# Reading an Interface: Swaps in a Minibinder Against a DUF192 Domain-Containing Protein

The target is a DUF192 domain-containing protein from a Dehalococcoidia bacterium. Its site poses a mixed chemical problem: oily surface from proline, alanine and aromatic residues lies beside positively charged arginine and lysine, an acidic aspartate, and loops whose backbone can hydrogen-bond. A binder has to cover the oily parts without burying charge badly, and answer the charged parts without losing its fit. The binder here is a 72-residue minibinder. No laboratory measurement stands behind what follows: the structures and the effects on binding are all computed.

Each variant is built on the template, the best design so far, and replaces it only if predicted to be better.

Target sequence: MSLKGHAFVLEIAATPAERARGLMHRESLAENAGMLFVFPQESHLNFWMKNTLISLDILYMDSAGVVVDIQTMVPQPGVPDSELRHYPSAAPAQYALEINAGLAESLGFAVGNQAYFR

Starting binder, the first template: MTDEEKKEAALRLIREELPEEEQPAFIARVEEIFDKGEADHFGGIEAMDNLRQYAQFLIAYIRLELDGEFDQ

Computed backbone of the complex, before any changes:
């Protein structure tokens, strides 16, 4: 996948189990690594950082691969599920990209950017 | 989406898609989650406006929980 000419090597989370697991328990990601979450249809998405140990940028993308929202998510170690922060998408999305926190800003990613999944 | 709709969607999916021997554990956990008023902890996760996706996520979450994947 590439975005604004920057290529990423992504793990794919396309089943409910893969999406629920996400990047849980990962202690690091390589600079150009991440996870692409693939949903069966566009909907308002919502993510949390349950058992997630590294700070992440999340880029929500619509069915065309256009970025519709960008947020930074931080670990909450020891926080019970009922108290975890939620990061809902600002608009309907069919994809979510998780990458190391700070990359969206440093690489100039913005709402309206087109992702290429090849 | 009401709590009753969410619970019914989850229970239906369990009965339709899980092997009968697995169903009691999943049903019990769904009943507990809704009895404790915890449905909203999952109501916005993945899909805030889709009952089927809510139910699929909840069942996937319960499977990871029962398999011990949160205890790492």
């Amino acid at each position: 996948m590439s975005l604004k000419g920057h290529a990423f090597v992504l793990e794919i989370a396309a089943t409910p189990a893969e999406r629920a697991r996400g990047l849980m328990h990962r202690e690091s990601l390589a600079e150009n690594a991440g996870m692409l979450f693939v949903f069966p249809q566009e909907s308002h998405l919502n993510f949390w950082m349950k058992n997630t140990l590294i700070s992440l940028d999340i880029l929500y993308m619509d069915s065309a691969g256009v970025v519709v929202d960008i947020q930074t998510m931080v670990p909450q170690p020891g926080v019970p599920d009922s108290e975890l922060r939620h990061y809902p998408s600002a608009a309907p999305a069919q994809y979510a990209l998780e990458i190391n926190a700070g990359l969206a800003e440093s690489l100039g990613f913005a709402v309206g950017n087109q992702a290429y999944f090849r | 989406m009401t709590d009753e709709e969410k619970k019914e969607a989850a229970l239906r999916l369990i009965r339709e898609e899980l092997p009968e021997e697995e169903q009691p554990a999943f049903i019990a956990r769904v009943e507990e989650i809704f009895d404790k008023g915890e449905a909203d902890h999952f109501g916005g996760i993945e899909a805030m406006d889709n009952l089927r996706q809510y139910a699929q996520f909840l069942i996937a979450y319960i499977r990871l929980e029962l398999d011990g994947e949160f205890d790492q």

1. Q: Glu69 lies in the loop near the binder's C-terminal end, where it forms a salt bridge with the target's Arg21. What does the swap E69K do?

A: It is predicted to be strongly deleterious, so the template stays. The model finds no dependable placement for the variant. A likely reason is charge: lysine and Arg21 are both positive and should repel.

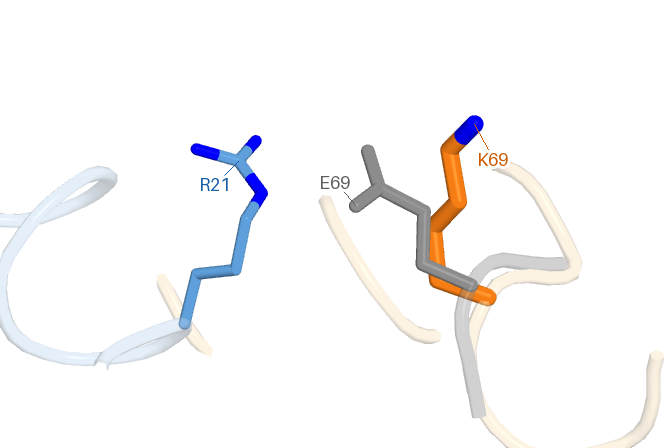
E69K laid onto the earlier design's pose, with the old side chain in gray, the new one in orange and the target's Arg21 in blue. The close-ups each come from a single predicted structure, whose polar contacts are dashed; the text counts only contacts that most of the models share.

2. Q: The same binder residue, Glu69, still pairs with the target's Arg21. What if an aromatic ring takes its place, as in E69F?

A: This swap, too, is predicted to be strongly deleterious, and the template is kept. Again no reliable pose emerges. Phenylalanine has no charge to offer Arg21, which probably matters here.

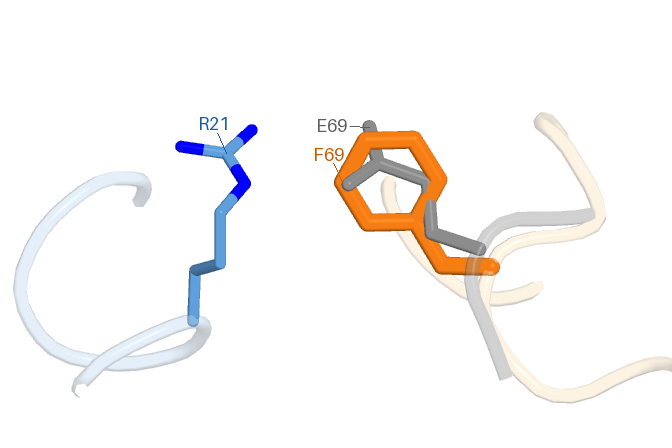
E69F laid onto the earlier design's pose, with the target's Arg21.

3. Q: Two swaps arrive together, H41A and Q56E. In the template, His41 in helix 3 rests against the target's Ser82, and Gln56 in helix 4 rests against Pro16. How does the pair fare?

A: The pair is predicted to be beneficial and becomes the template. Ala41 still meets Ser82 and Glu56 still meets Pro16, while the binder's Phe57 now also reaches Trp48. The contacts do not show which swap helps, so neither can take the credit.

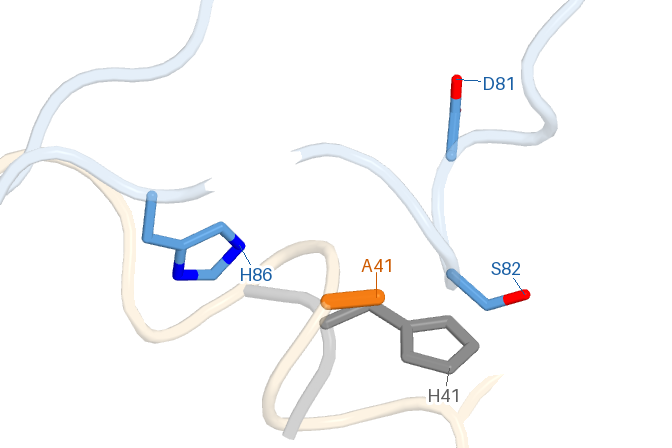
The H41A swap, with the target's Asp81, Ser82 and His86.

4. Q: Ala60, in helix 4, sits against the target's Pro16. Does a slightly larger oily side chain suit the spot, as in A60V?

A: A60V is predicted to be strongly deleterious; the template does not change. The variant has no pose the model trusts. Valine is as nonpolar as alanine but bulkier, so lack of room is a plausible cause.

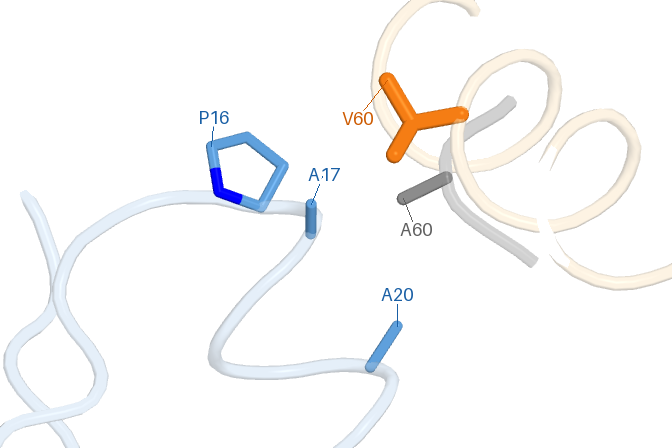
The A60V swap, with the target's Pro16, Ala17 and Ala20.

5. Q: Phe57, also in helix 4, lies against the target's Ala20 and Trp48. What follows from F57D?

A: The prediction is strongly deleterious, leaving the template in place. The binder's placement becomes uncertain. Aspartate swaps an oily ring for a charged group, a poor match for alanine and tryptophan.

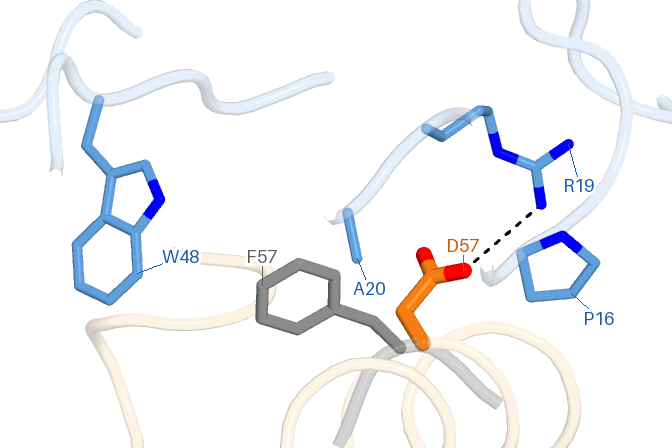
The F57D swap, with the target's Pro16, Arg19, Ala20 and Trp48.

6. Q: Ile45, in the loop after helix 3, touches the target's Trp48 and His86. What happens when I45T makes this side chain smaller and more polar?

A: I45T is predicted to be neutral, and the template is retained. Thr45 holds no lasting contact with the target, yet the prediction hardly moves. Ile45's contacts may therefore contribute little in this template.

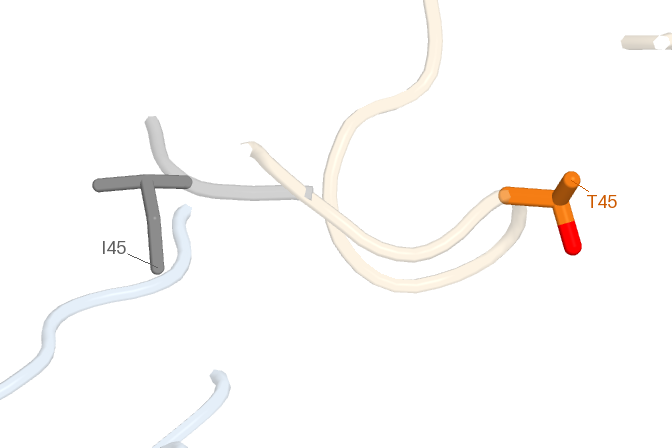
The I45T swap, with the old binder laid onto the new pose and no target residue close enough to be drawn.

7. Q: Leu64, in helix 4, covers the target's Ala20 and part of Arg21. Would a larger aromatic residue, L64Y, serve there?

A: It is predicted to be strongly deleterious, and the template carries on unchanged. The model cannot settle on a pose. Tyrosine is both larger and more polar than leucine, and either difference could be to blame.

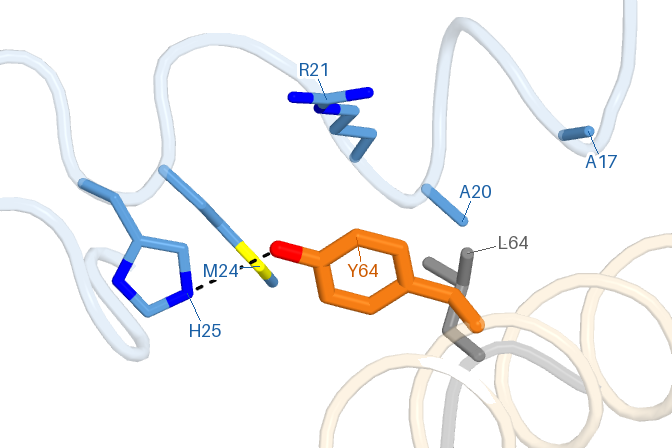
The L64Y swap, with the target's Ala17, Ala20, Arg21, Met24 and His25.

8. Q: Back at Phe57, which lies against the target's Ala20 and Trp48, F57Y keeps the ring and adds a hydroxyl. Is that a safe change?

A: No: it is predicted to be strongly deleterious, and the template holds. Tyr57 gains a hydrogen bond to Arg19 and touches Arg19 and Phe39, but its contacts with Ala20 and Trp48 are gone. The added polar group probably suits this oily spot poorly, and the new hydrogen bond does not make up for it.

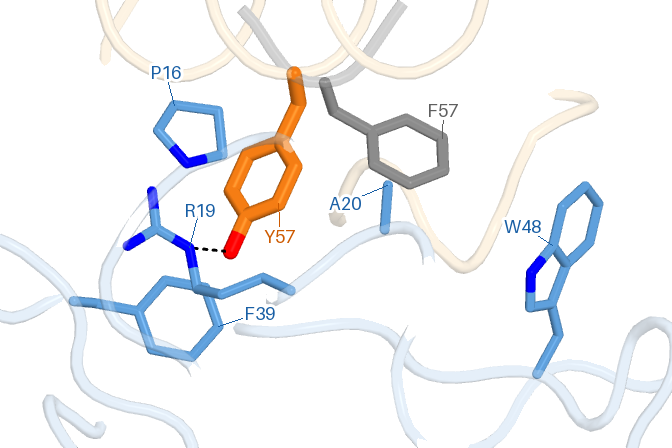
The F57Y swap, with the target's Pro16, Arg19, Ala20, Phe39 and Trp48.

9. Q: Phe70, in the C-terminal loop, lies over the target's Met24 and Lys50. What does F70L change?

A: F70L is predicted to be neutral, so the template is not replaced. Leu70 still covers Met24 and Lys50, and its backbone gains a hydrogen bond to Asn51, while the backbone of the binder's Glu69 loses one to His25. Leucine is oily too, which may be all this position asks.

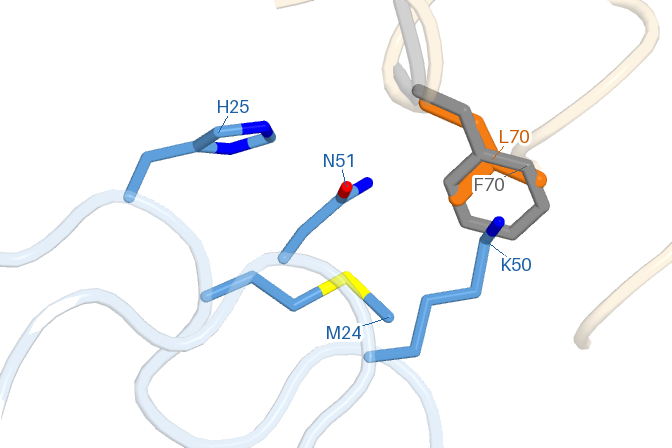
The F70L swap, with the target's Met24, His25, Lys50 and Asn51.

10. Q: In the current template, Glu69 has its salt bridge with the target's Arg21 and a backbone hydrogen bond to His25. How does an oily, uncharged side chain do here, as in E69L?

A: E69L is predicted to be strongly deleterious, and the template remains. No dependable pose is found. Leucine cannot supply the negative charge that faces Arg21, the likeliest explanation.

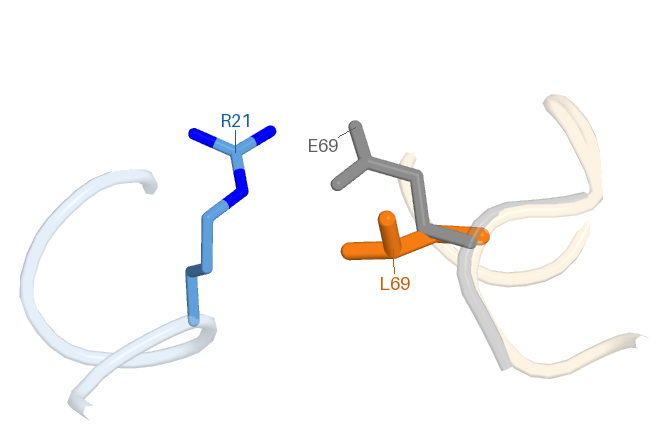
The E69L swap, with the target's Arg21.

11. Q: G44D and I45A are made together in the loop after helix 3. Gly44 only grazes the target's Asn46, whereas Ile45 touches Trp48 and His86. What is the joint effect?

A: Together they are predicted to be deleterious, though not among the most severe cases, and the template stands. Asp44 still only grazes Asn46, and Ala45 makes no stable contact. I45T also lost its contacts and was neutral, which casts some suspicion on G44D, but this pair cannot separate the two.

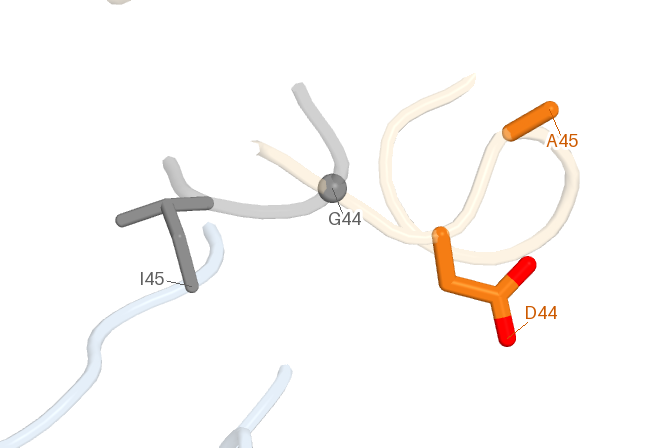
The I45A and G44D swaps, with the old binder laid onto the new pose and no target residue close enough to be drawn.

12. Q: Glu46, in the same loop, forms a salt bridge with the target's Arg19, touches Phe39, and pairs backbone to backbone with Asn46. What if E46A removes the charged side chain?

A: E46A is predicted to be beneficial and becomes the new template. The backbone pairing with Asn46 survives. Elsewhere, Gly44 gains a backbone hydrogen bond with Trp48, Ile45 reaches Arg19 and Met48 reaches Leu45, though Ala60 loses Pro16. Perhaps the small, uncharged alanine lets the loop sit closer.

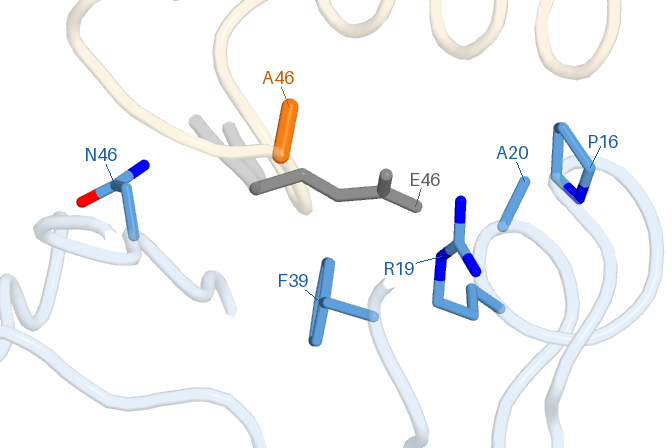
The E46A swap, with the target's Pro16, Arg19, Ala20, Phe39 and Asn46.

13. Q: Gly43 begins this loop, and its backbone hydrogen-bonds to the target's Asn46. Can the position take a charged side chain, as in G43D?

A: G43D is predicted to be deleterious, so the template is unchanged. Asp43 keeps its own backbone hydrogen bond, and Phe42, Gln53 and Ala60 gain contacts with Trp48, Pro40 and Pro16. But Gly44 loses its backbone hydrogen bonds to Asn46 and Trp48, and Ala41 loses Ser82. A side chain where glycine had none may disturb the loop.

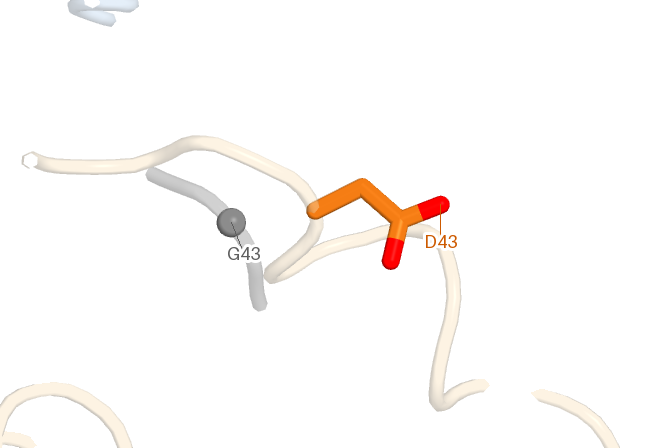
The G43D swap, with no target residue close enough to be drawn.

14. Q: Phe42, at the end of helix 3, makes only marginal contact with the target's Trp48 and Asp81. What does F42L do?

A: It is predicted to be strongly beneficial, and the variant takes over as the template. Leu42 now rests firmly against Trp48 and Asp81. Nearby, Glu38 meets Ser82, the backbone of Ala41 hydrogen-bonds to His86, and Gly44 gains a backbone hydrogen bond with Phe47. Leucine is oily but smaller than phenylalanine, so it may simply fit better.

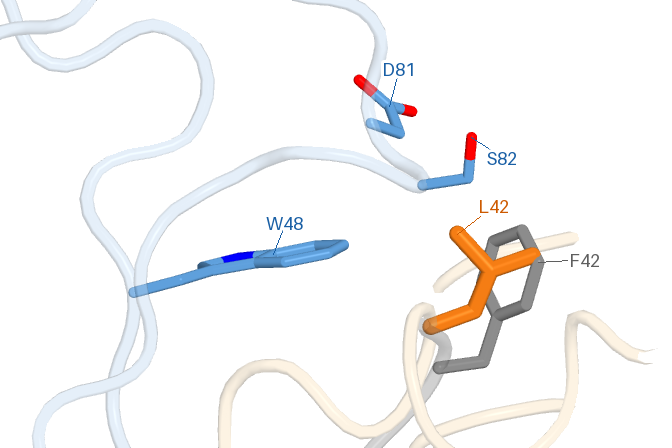
The F42L swap, with the target's Trp48, Asp81 and Ser82.

15. Q: Asp49, further along the loop, touches the target's Ser43 and His44, and its side chain hydrogen-bonds to the backbone of His44. What happens with D49R?

A: D49R is predicted to be strongly deleterious, and the template is not replaced. Arg49 finds no stable partner, and Gly43 and Gly44 lose backbone hydrogen bonds to Asn46 and Phe47, though Ile45 gains Phe39. Arginine reverses the charge and is much larger, so it probably cannot stand in for aspartate.

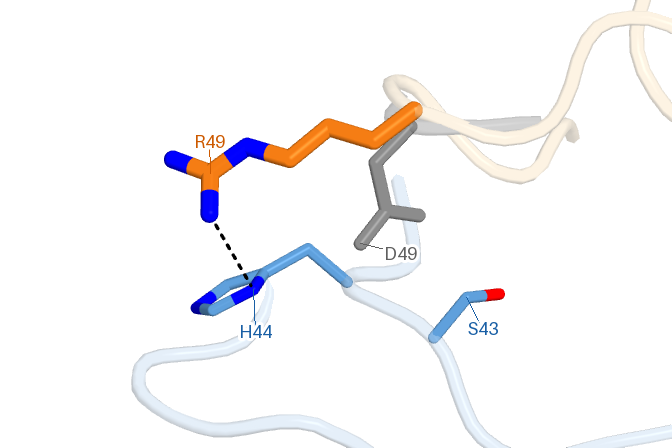
The D49R swap, with the target's Ser43 and His44.

16. Q: Ala47, in the same loop, just grazes the target's Ser43, His44 and Leu45. What does the longer, charged side chain of A47E bring?

A: The swap is predicted to be strongly deleterious, and the template stays put. Glu47 does touch Ser43 and Leu45 more fully, and Phe70 gains a backbone hydrogen bond to Asn51. Yet Gly43 and Gly44 lose backbone hydrogen bonds to Asn46 and Trp48. The extra bulk may push the loop away from its partners.

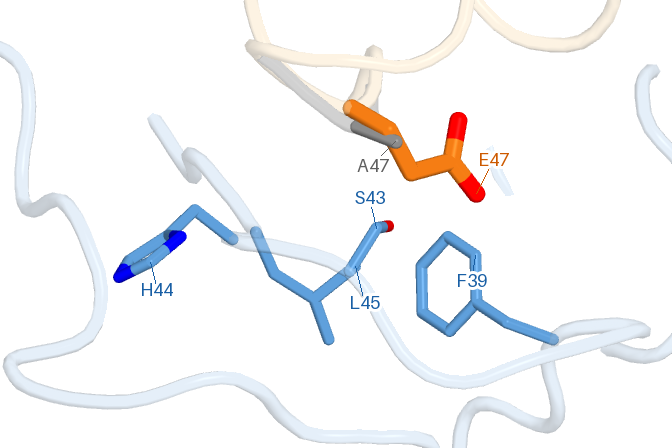
The A47E swap, with the target's Phe39, Ser43, His44 and Leu45.

17. Q: D40N and Y61L are made together. Asp40, in helix 3, grazes the target's His86; Tyr61, in helix 4, touches Trp48, Lys50 and Asp81 and hydrogen-bonds to Asp81. How does the pair do?

A: The pair is predicted to be strongly deleterious, and the template is kept. Asn40 still grazes His86, and Leu61 still covers Trp48 and Lys50, but both contacts with Asp81 disappear, as does Gln72's with His25. Leucine cannot make tyrosine's hydrogen bond, a plausible part of the loss, though the two swaps are not separated.

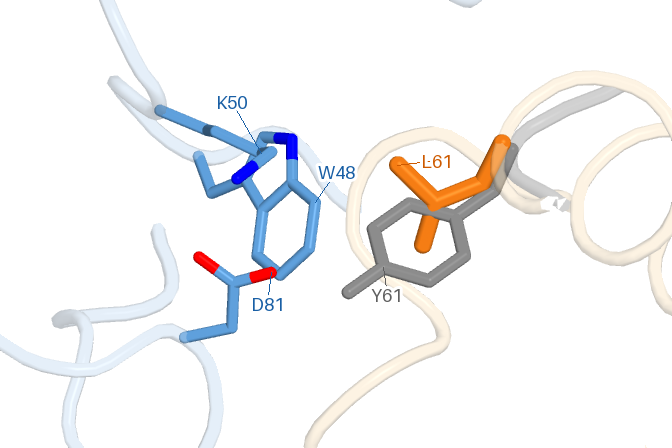
The Y61L swap, with the target's Trp48, Lys50 and Asp81.

The best design is therefore the template set by F42L, which carries H41A, Q56E, E46A and F42L. It is predicted to be far better than the starting binder, with a confidently modelled interface.

Final binder: MTDEEKKEAALRLIREELPEEEQPAFIARVEEIFDKGEADALGGIAAMDNLRQYAEFLIAYIRLELDGEFDQ

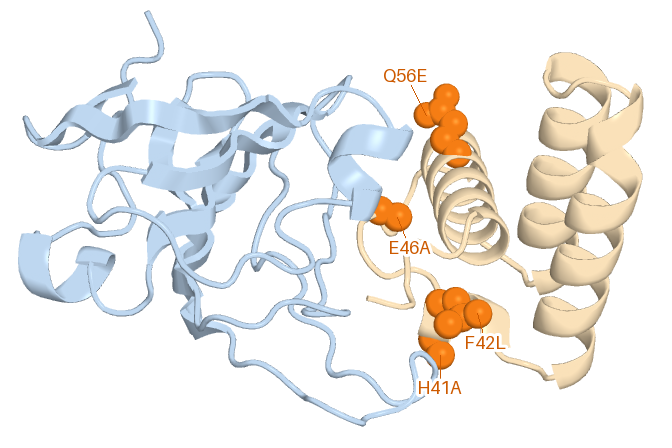
The whole final complex, with the target in pale blue, the binder in pale orange, and the side chains that differ from the start as orange spheres.

What does this target want from a binder? In helix 4, the predictions favor an oily face: Phe57 against Ala20 and Trp48, Leu64 against Ala20 and Arg21, and a small Ala60 beside Pro16. Extra bulk or polarity is penalized wherever it was tried on that face. At the end of helix 3, leucine is favored over phenylalanine at position 42, beside Trp48 and Asp81.

The loop after helix 3 works largely through its backbone. The predictions favor glycine at 43 and small alanine at 46 and 47, with Asp49 kept for His44. Gly44 is probably best left alone, though it was tested only alongside another swap. In the C-terminal loop, a negative charge at 69 is favored opposite Arg21, since lysine, phenylalanine and leucine all fail there. Tyr61 looks worth keeping for Asp81, with the same doubt about a paired swap. Positions 45 and 70 appear more forgiving, each having taken one single swap without a clear change.

The wider lesson is that a new contact is not a gain in itself. Tyr57 and Glu47 both add contacts, yet both variants are predicted to be worse; and losing Glu46's salt bridge accompanies a predicted improvement.